# Reading a nanobody's interface with Mce3R

One arginine on a helix of Mce3R, a transcriptional repressor from Gammaproteobacteria, has unusual company: it forms a salt bridge with an aspartate of our starting nanobody while lying against one of the nanobody's own arginines. Around it spreads a mostly helical site of charged and nonpolar patches. Every structure and binding effect we discuss is computed, with nothing measured.

The target: MHKKVDTKVEEKRVRSKSEEKRSQIIDAAGALFITDGFEKVSMEQIAKSAGVSKQTVYSHFGNKQLLFTAAIDCKCEEYDLAPNKIKQPMGCEEYLSLFSQQLSSLLISEDAIGMFRACISGAGQSEVSKLFWEAGPGKIRRQLRVYLEEQSKLGILCIENIDTAAAQLMSMIVCETQFQSLIGLPQSKSTEELKQYATQCAQLFYKAYRC

The starting nanobody: EVQLVESGGGLVQPGGSLRLSCAASGRISDFDAMAWYRQAPGKGRELVAGIIGEGITIYADSVKGRFTISRDNAKNTLYLQMNSLRPEDTAVYYCAAAVYFSAIGSLSNEKEYDYWGQGTLVTVSS

In silico complex, binder last:
Amino acid sequence: MHKKVDTKVEEKRVRSKSEEKRSQIIDAAGALFITDGFEKVSMEQIAKSAGVSKQTVYSHFGNKQLLFTAAIDCKCEEYDLAPNKIKQPMGCEEYLSLFSQQLSSLLISEDAIGMFRACISGAGQSEVSKLFWEAGPGKIRRQLRVYLEEQSKLGILCIENIDTAAAQLMSMIVCETQFQSLIGLPQSKSTEELKQYATQCAQLFYKAYRC
Amino acid sequence: EVQLVESGGGLVQPGGSLRLSCAASGRISDFDAMAWYRQAPGKGRELVAGIIGEGITIYADSVKGRFTISRDNAKNTLYLQMNSLRPEDTAVYYCAAAVYFSAIGSLSNEKEYDYWGQGTLVTVSS
């Protein structure tokens, strides 16, 4: 799923000067982390790329680890996966369908594929993998778990193990298309086919867990 | 829905120690961020310490090296160990939690937090 320019004009919230500066630094850091990897990138390089002083970068983020997690999180936030980003009212099946479609789009995006490749290339360096998981997949699963628990408390879903259910939905959405992208093969499915697949995953999940 | 309840405040002499606890009614592993704030008499509320995710910690400059934030997911409790207390640490201390924490946000921005405790008073006085 690809959001175009029309959403920028509809933004109701005006970013503070501090938030604009942080976003600028995050964008520079994200690009460098993808091209050069976590270990090779320095705060000096990020500052130079962002057009700010090294002290400004440290003032906003404190260290490279925090900046790395912020870069991953910012990319994920572009896909509006969190329940608090969804306009009301929306039913459970509809939300699960939108979540699944947006997650599928994120997983095959150029930036996500680049970051996954960087993390795979650095496998065995436990700090980088943990930071990536906590800021990306782990955070997304945590937010989905919160939503599923709320729906279960409302009597809409009947789930015995919320953590397992969250993992099941996310695992179904990870499909061969992402794997093909990760290893550099052409994608076998169109954007429309991936959207349909994601919707079908949400439908299966909802049928399995509805009360 | 989630309730945060602070405890462990009290009167202590300069140089003393206190450990604050924040008990949550829900699962604290579900929060993107948790924090301790404080409000001294006649001043605004300020960040003391924060945790992002499972353990990335941040401290205000005034408390670095003296205070330690930690969390225990099994007990659904956030802690603040306060050592070498000074009179300027006198304040009401608040626990705060965010289910969703923005990548461009700041732990110092009170609008980031969804839940707040009622506070516990710490008085450092000789």
């Amino acid at each position: 799923m690809h959001k175009k320019v029309d959403t920028k004009v509809e933004e109701k919230r005006v970013r503070s000067k501090s938030e604009e500066k942080r976003s600028q630094i995050i964008d520079a850091a994200g690009a460098l982390f993808i091209t050069d990897g976590f270990e090779k990138v320095s705060m000096e390089q990020i500052a130079k790329s962002a057009g700010v002083s090294k002290q400004t970068v440290y003032s906003h983020f404190g260290n490279k680890q925090l900046l790395f997690t912020a870069a991953i999180d910012c990319k994920c936030e572009e896909y509006d996966l969190a329940p608090n980003k969804i306009k009301q009212p929306m039913g459970c099946e509809e939300y699960l369908s939108l979540f699944s479609q947006q997650l599928s789009s994120l997983l095959i995006s150029e930036d996500a594929i680049g970051m996954f490749r960087a993390c795979i290339s650095g496998a065995g360096q436990s700090e980088v993998s943990k930071l990536f998981w906590e800021a990306g997949p782990g955070k997304i699963r945590r937010q989905l778990r919160v939503y599923l628990e709320e729906q279960s408390k409302l009597g809409i879903l009947c789930i015995e193990n919320i953590d397992t259910a969250a993992a099941q939905l996310m695992s179904m959405i990870v499909c061969e298309t992402q794997f093909q992208s990760l290893i550099g093969l052409p994608q076998s499915k169109s954007t429309e086919e991936l959207k349909q697949y994601a919707t079908q995953c949400a439908q299966l999940f909802y049928k399995a867990y509805r009360c | 829905e989630v309730q945060l309840v602070e405890s462990g405040g009290g009167l202590v002499q300069p140089g003393g120690s206190l450990r604050l606890s924040c008990a949550a009614s829900g699962r604290i592993s579900d929060f993107d961020a948790m924090a301790w704030y404080r409000q001294a008499p006649g001043k605004g509320r300020e960040l003391v310490a924060g945790i992002i995710g499972e353990g990335i910690t941040i401290y205000a400059d005034s408390v670095k090296g003296r205070f330690t934030i930690s969390r225990d997911n099994a007990k659904n409790t956030l802690y603040l160990q306060m050592n070498s207390l000074r009179p300027e640490d006198t304040a009401v201390y608040y626990c705060a939690a965010a289910v969703y924490f923005s990548a461009i946000g700041s732990l110092s921005n009170e609008k980031e937090y969804d839940y707040w405790g009622q506070g516990t008073l710490v008085t450092v006085s000789s």

Numbering runs sequentially along each chain, without an antibody scheme. That arginine is target R145, and its partners are binder D30 and R27 in CDR1. CDR2 rests on target L66 and E134, while CDR3 reaches target D73, C74, P83 and K139, among others. Each step mutates the best design so far, which we call the reference.

## D30->E / A103->N

Binder D30 pairs with target R145, and A103 in CDR3 sits against target D73 and C74. Does enlarging both raise, lower or preserve binding?

It lowers predicted binding, and the starting design remains the reference. The variant has no reliable placement on the target. Crowding is plausible, but we cannot blame either mutation alone.

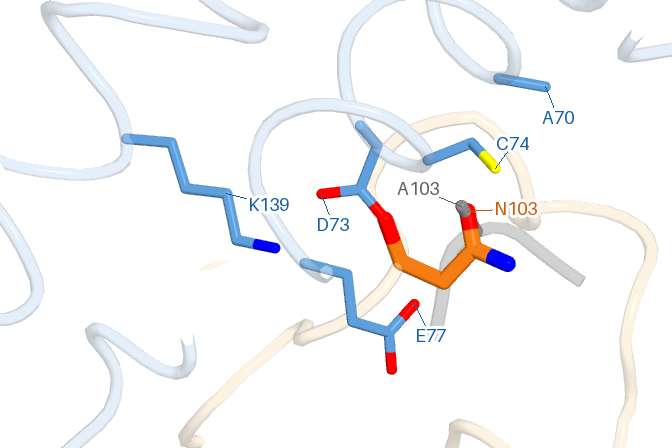
A103->N, with the old side chain gray, the new one orange, and target A70, D73, C74, E77 and K139 blue. Only one of the repeated predictions is pictured each time, with dashes for its possible hydrogen bonds; the text follows the consensus of the predictions, so the two can differ.

## I58->N / S106->E

Binder I58 in CDR2 leans on target L66, while S106 in CDR3 has no lasting partner. Does this pair of mutations hurt binding?

No, it is predicted to help, and it becomes the reference. N58 still meets target L66, and E106 lies against target R22. Binder S102 gains a hydrogen bond to target E77, and binder A103 a backbone hydrogen bond to target R22. CDR3 may be better seated, though this step cannot divide the credit.

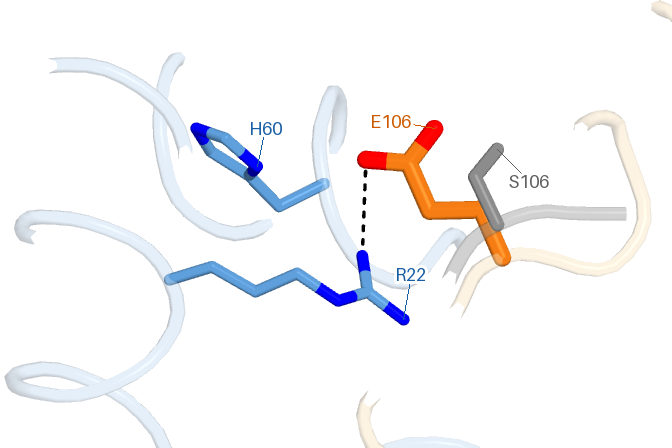
S106->E beside target R22 and H60.

## E112->D

Binder E112 in CDR3 makes no consistent contact in the reference. Is binding better after shortening it, or not?

Not better; the prediction is about unchanged, so we keep E112. The nanobody shifts, and D112 forms a backbone hydrogen bond with target K8, apparently without net benefit.

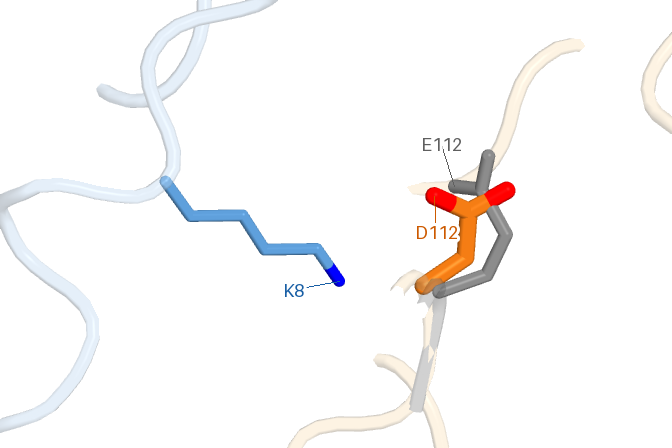
E112->D near target K8, with the old binder laid onto the new pose.

## A103->P / E112->S

Binder A103 now nestles against target T69, A70 and D73, with backbone hydrogen bonds to target R22 and D73. E112 remains unengaged. Would you expect these mutations to improve, impair or maintain binding?

They likely impair it, and we drop them. P103 keeps the bond to R22 but loses the one to D73, and binder S102 loses its bond to target E77. S112 finds no partner. Proline lacks an amide hydrogen and constrains the backbone, which could explain the loss.

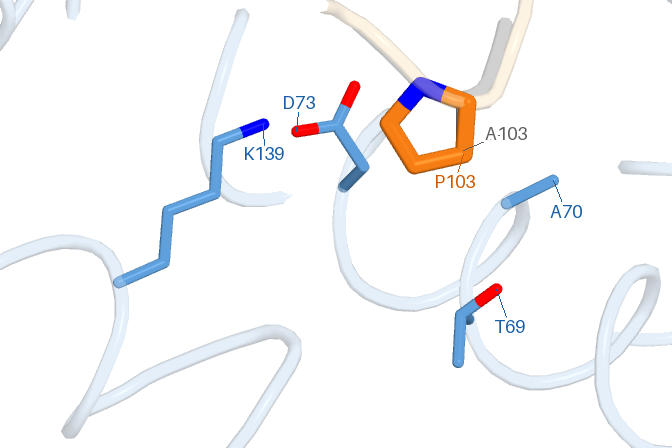
A103->P among target T69, A70, D73 and K139.

## D30->I / Y100->P

Binder D30 holds its salt bridge to target R145, and Y100 in CDR3 lies across target A82, P83, N84 and Q143. Does replacing both raise, lower or preserve binding?

It lowers predicted binding sharply, so the reference stands. No dependable bound arrangement emerges. Removing a charge, losing an aromatic ring and stiffening the loop could all contribute.

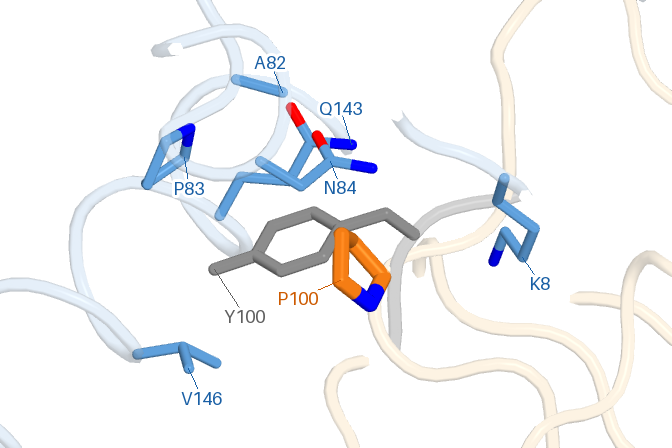
Y100->P near target A82, P83, N84 and Q143, with the variant laid onto the earlier pose.

## D30->T / E106->D

Besides pairing with target R145, binder D30 touches target V146. Binder E106 rests on target R22. Do these mutations hurt binding?

Yes, modelled binding suffers, and neither is kept. T30 only grazes target R142, R145 and V146, and binder R27 loses its hold on target R145 and D163. D106 gains a salt bridge to R22, and new contacts appear at target E134 and E19, but these seem not to repay the loosening of CDR1.

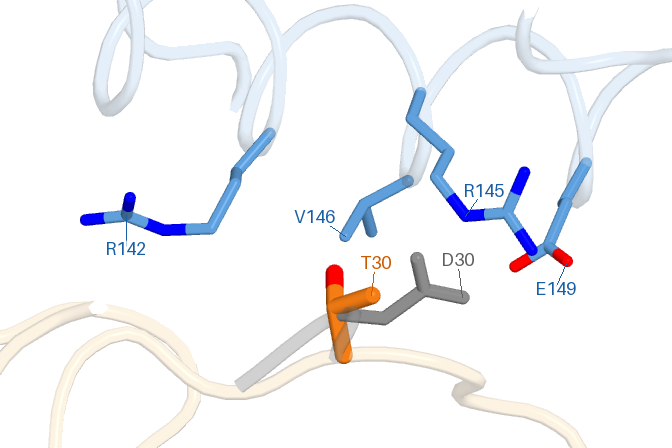
D30->T beside target R142, R145, V146 and E149.

## R27->Y

Binder R27 lies against target R145, despite their like charges, and forms a salt bridge with target D163. Is binding better with a neutral tyrosine, or not?

It is predicted to be worse, so R27 stays. Y27 merely brushes target E149, and binder A103 loses its backbone bond to target R22. The arginine's salt bridge and packing probably outweigh the repulsion.

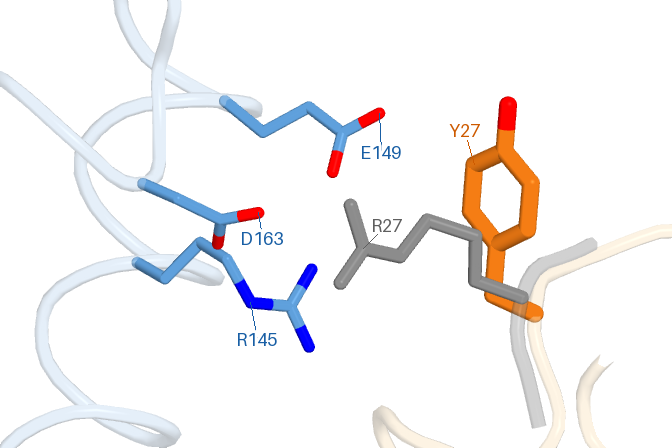
R27->Y near target R145, E149 and D163.

## E54->Y / E112->L

Binder E54 in CDR2 rests against target E134, while E112 has no regular partner. Should replacing both acids improve, impair or maintain binding?

The expected effect is to impair it, and the reference holds. Separating acidic neighbours sounds attractive, but the variant's placement is uncertain, so contacts cannot explain the result.

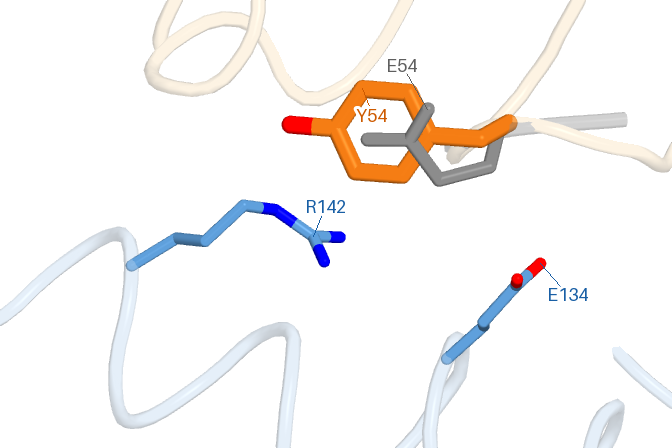
E54->Y beside target E134 and R142.

## E106->S / L107->M

Binder E106 lies against target R22, and its CDR3 neighbour L107 makes no persistent contact. Does restoring serine while adding methionine raise, lower or preserve binding?

It raises predicted binding, giving a new reference. S106 lightly touches R22, M107 just reaches target L66, and binder I56 gains contact with target T69. Flexible methionine may help the binder settle on this helix, though its effect is not isolated. The glutamate is evidently dispensable here.

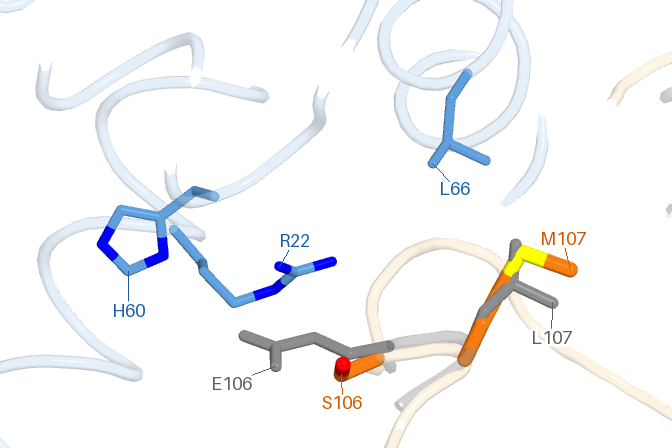
E106->S / L107->M with target R22, H60 and L66.

## G105->Y

Binder G105 in CDR3 makes a backbone hydrogen bond with target R22. Does putting a bulky ring here hurt binding?

No, computed binding improves, and Y105 joins the reference. The same bond persists and no new contact appears, so the contacts leave the gain unexplained. One possibility is that replacing glycine makes the loop less floppy.

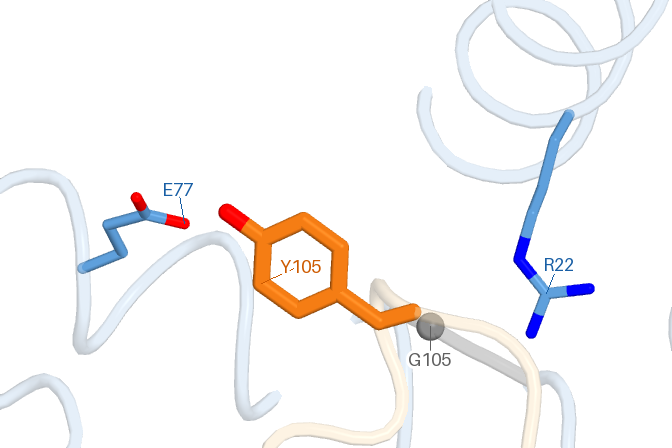
G105->Y near target R22 and E77.

## F101->E

Binder F101 in CDR3 engages target K139 through a backbone hydrogen bond. Is binding better with glutamate here, or not?

It is far worse by prediction, and we keep F101. The variant cannot be placed reliably. Although the original contact involves backbone, the ring may support the loop's shape in a way that a charged side chain cannot.

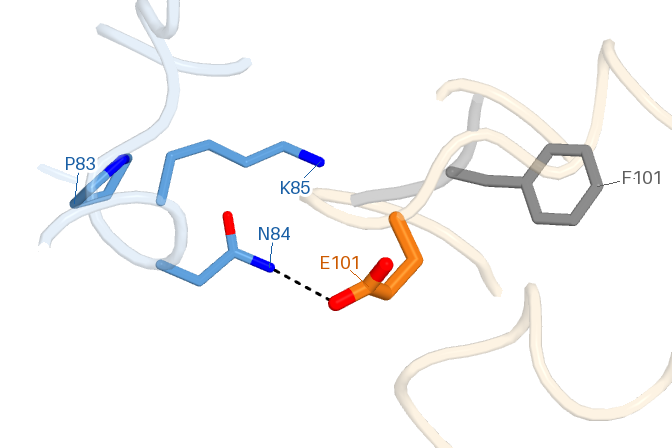
F101->E near target P83, N84 and K85.

## Y113->F

Binder Y113, late in CDR3, has no sustained contact with the target. Would removing its hydroxyl improve, impair or maintain binding?

It is expected to maintain it, and the reference is unchanged. F113 is equally unengaged, suggesting that the hydroxyl matters little to this interface.

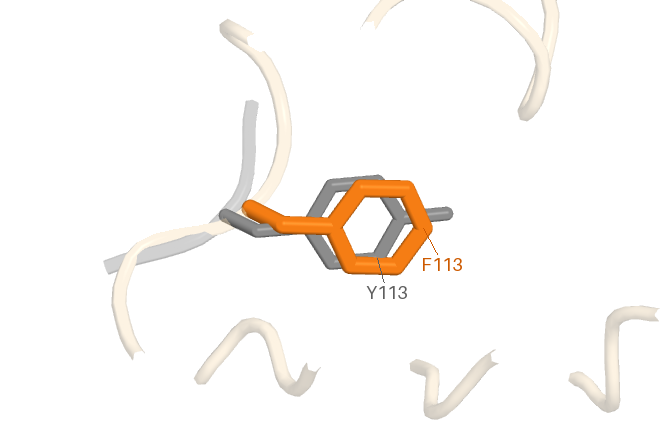
Y113->F, with no target residue close enough to draw.

## I104->F

Binder I104 in CDR3 fits against target I26, D73, C74 and E77, with a backbone hydrogen bond to target R22. Does phenylalanine raise, lower or preserve binding?

It lowers modelled binding, so isoleucine stays. F104 keeps the bond and still meets I26 and C74, but trades D73 and E77 for target R15, E19 and S23. Despite added contacts elsewhere, the larger ring probably fits less well between these helices.

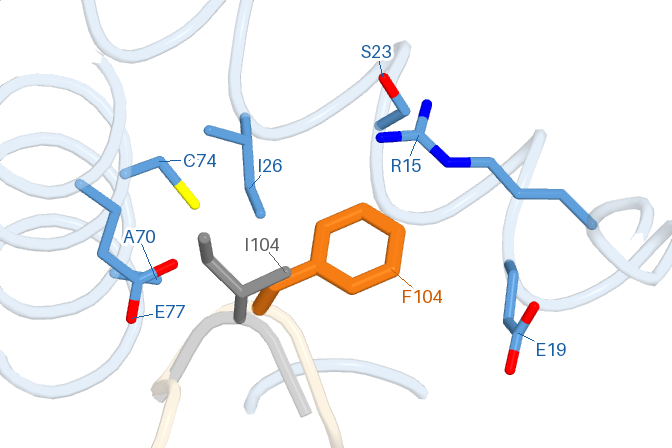
I104->F among target R15, E19, S23, I26, C74 and E77.

## K111->Q / E112->D

In CDR3, binder K111 has no stable partner, and E112 only skims target K85. Do these mutations hurt binding?

No, predicted binding is essentially unchanged, and we do not carry them forward. Neither new residue holds the target, consistent with this stretch being peripheral.

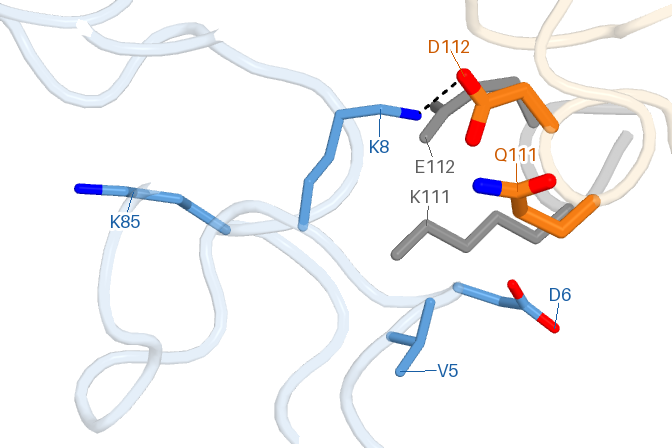
K111->Q / E112->D with target V5, D6, K8 and K85.

## Y100->T / F101->L

Binder Y100 rests on target P83 and Q143, and F101 has its backbone bond to target K139. Is binding better without these rings, or not?

The prediction is much worse, and the reference stands. No convincing complex emerges. Leucine keeps position 101 nonpolar, yet the pair still fares badly, suggesting that aromatic bulk matters at one or both positions.

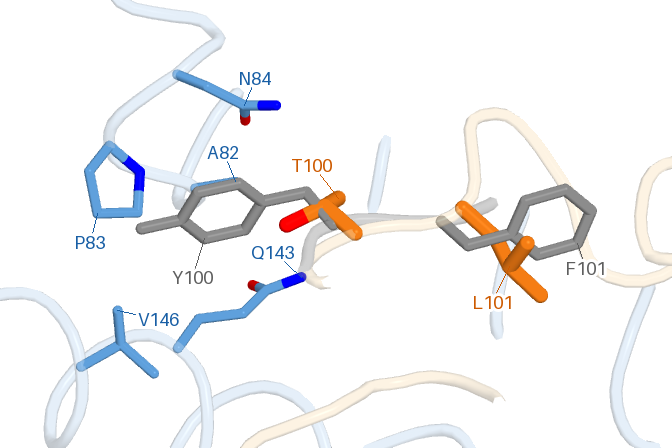
Y100->T / F101->L near target A82, P83, N84, Q143 and V146.

## N58->I / I104->A

Binder N58 touches target L66, while I104 fills the space by target I26, D73, C74 and E77. Should these mutations improve, impair or maintain binding?

They are expected to impair it, and both are set aside. I58 makes only glancing contact with L66, and binder T57 loses a backbone bond to target N63. A104 keeps its backbone bond to target R22 but gives up the side-chain packing. Either site could contribute.

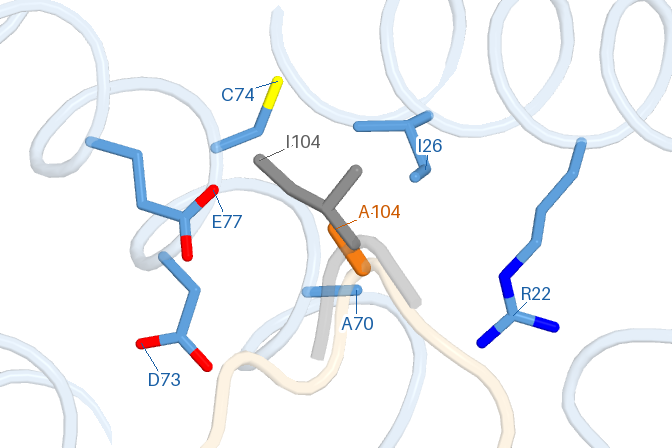
I104->A among target R22, I26, D73, C74 and E77.

## N58->I

Now binder N58, against target L66, changes alone. Does restoring the original isoleucine raise, lower or preserve binding?

It lowers predicted binding greatly, so N58 remains. I58 also lies against L66, so the contacts do not explain the drop; asparagine may better suit the local shape or solvent exposure of CDR2. This supports a role for N58 in the earlier gain. Also, since this loss exceeds that of the preceding pair, we cannot conclude that I104->A is itself harmful.

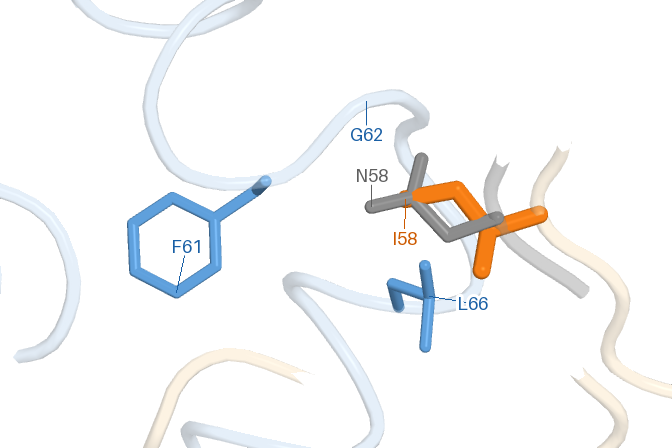
N58->I beside target F61, G62 and L66.

## F31->E

Binder F31 in CDR1 only brushes target R142. Does putting an acid near that arginine hurt binding?

Yes, computed binding falls steeply, and we keep F31. The variant has no trustworthy bound position. With so little target contact, the phenylalanine may act mainly by supporting CDR1 from within.

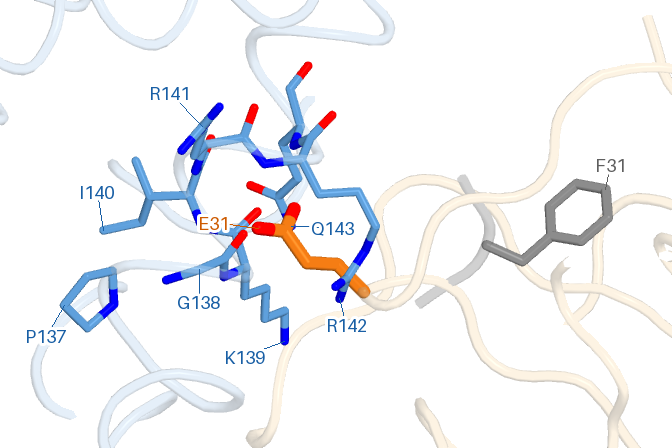
F31->E near target K139, R142 and Q143, with the variant laid onto the earlier pose.

## What Mce3R asks of a binder

The best design carries I58->N / G105->Y / L107->M and is predicted to bind far better than the start, with a confidently modelled interface.

Its sequence: EVQLVESGGGLVQPGGSLRLSCAASGRISDFDAMAWYRQAPGKGRELVAGIIGEGITNYADSVKGRFTISRDNAKNTLYLQMNSLRPEDTAVYYCAAAVYFSAIYSMSNEKEYDYWGQGTLVTVSS

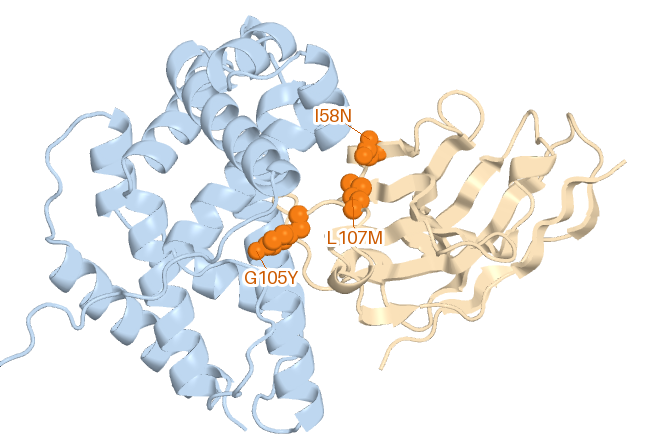
The final complex, with the target pale blue, the binder pale orange, and side chains that differ from the start as orange spheres.

In CDR1, the predictions favor keeping complementary charges: binder R27 for target D163, D30 for target R145, and D32 for target R142. Of these, only R27 is tested alone, and D32 is never varied.

Around target L66, they favor asparagine at binder position 58, alongside nonpolar I56 and M107. In CDR3, binder residues 103 to 105 hold target R22 through backbone hydrogen bonds. The favored combination is a small alanine at 103, isoleucine over phenylalanine at 104, and tyrosine over glycine at 105.

The predictions also favor retaining the aromatics: binder Y100 against target P83 and Q143, and F31 and F101 despite their sparse contacts. They argue against acids at 31 and 101, isoleucine at 58 and, from paired mutations only, proline at 100 or 103. Conservative mutations at binder positions 111 to 113 make little predicted difference.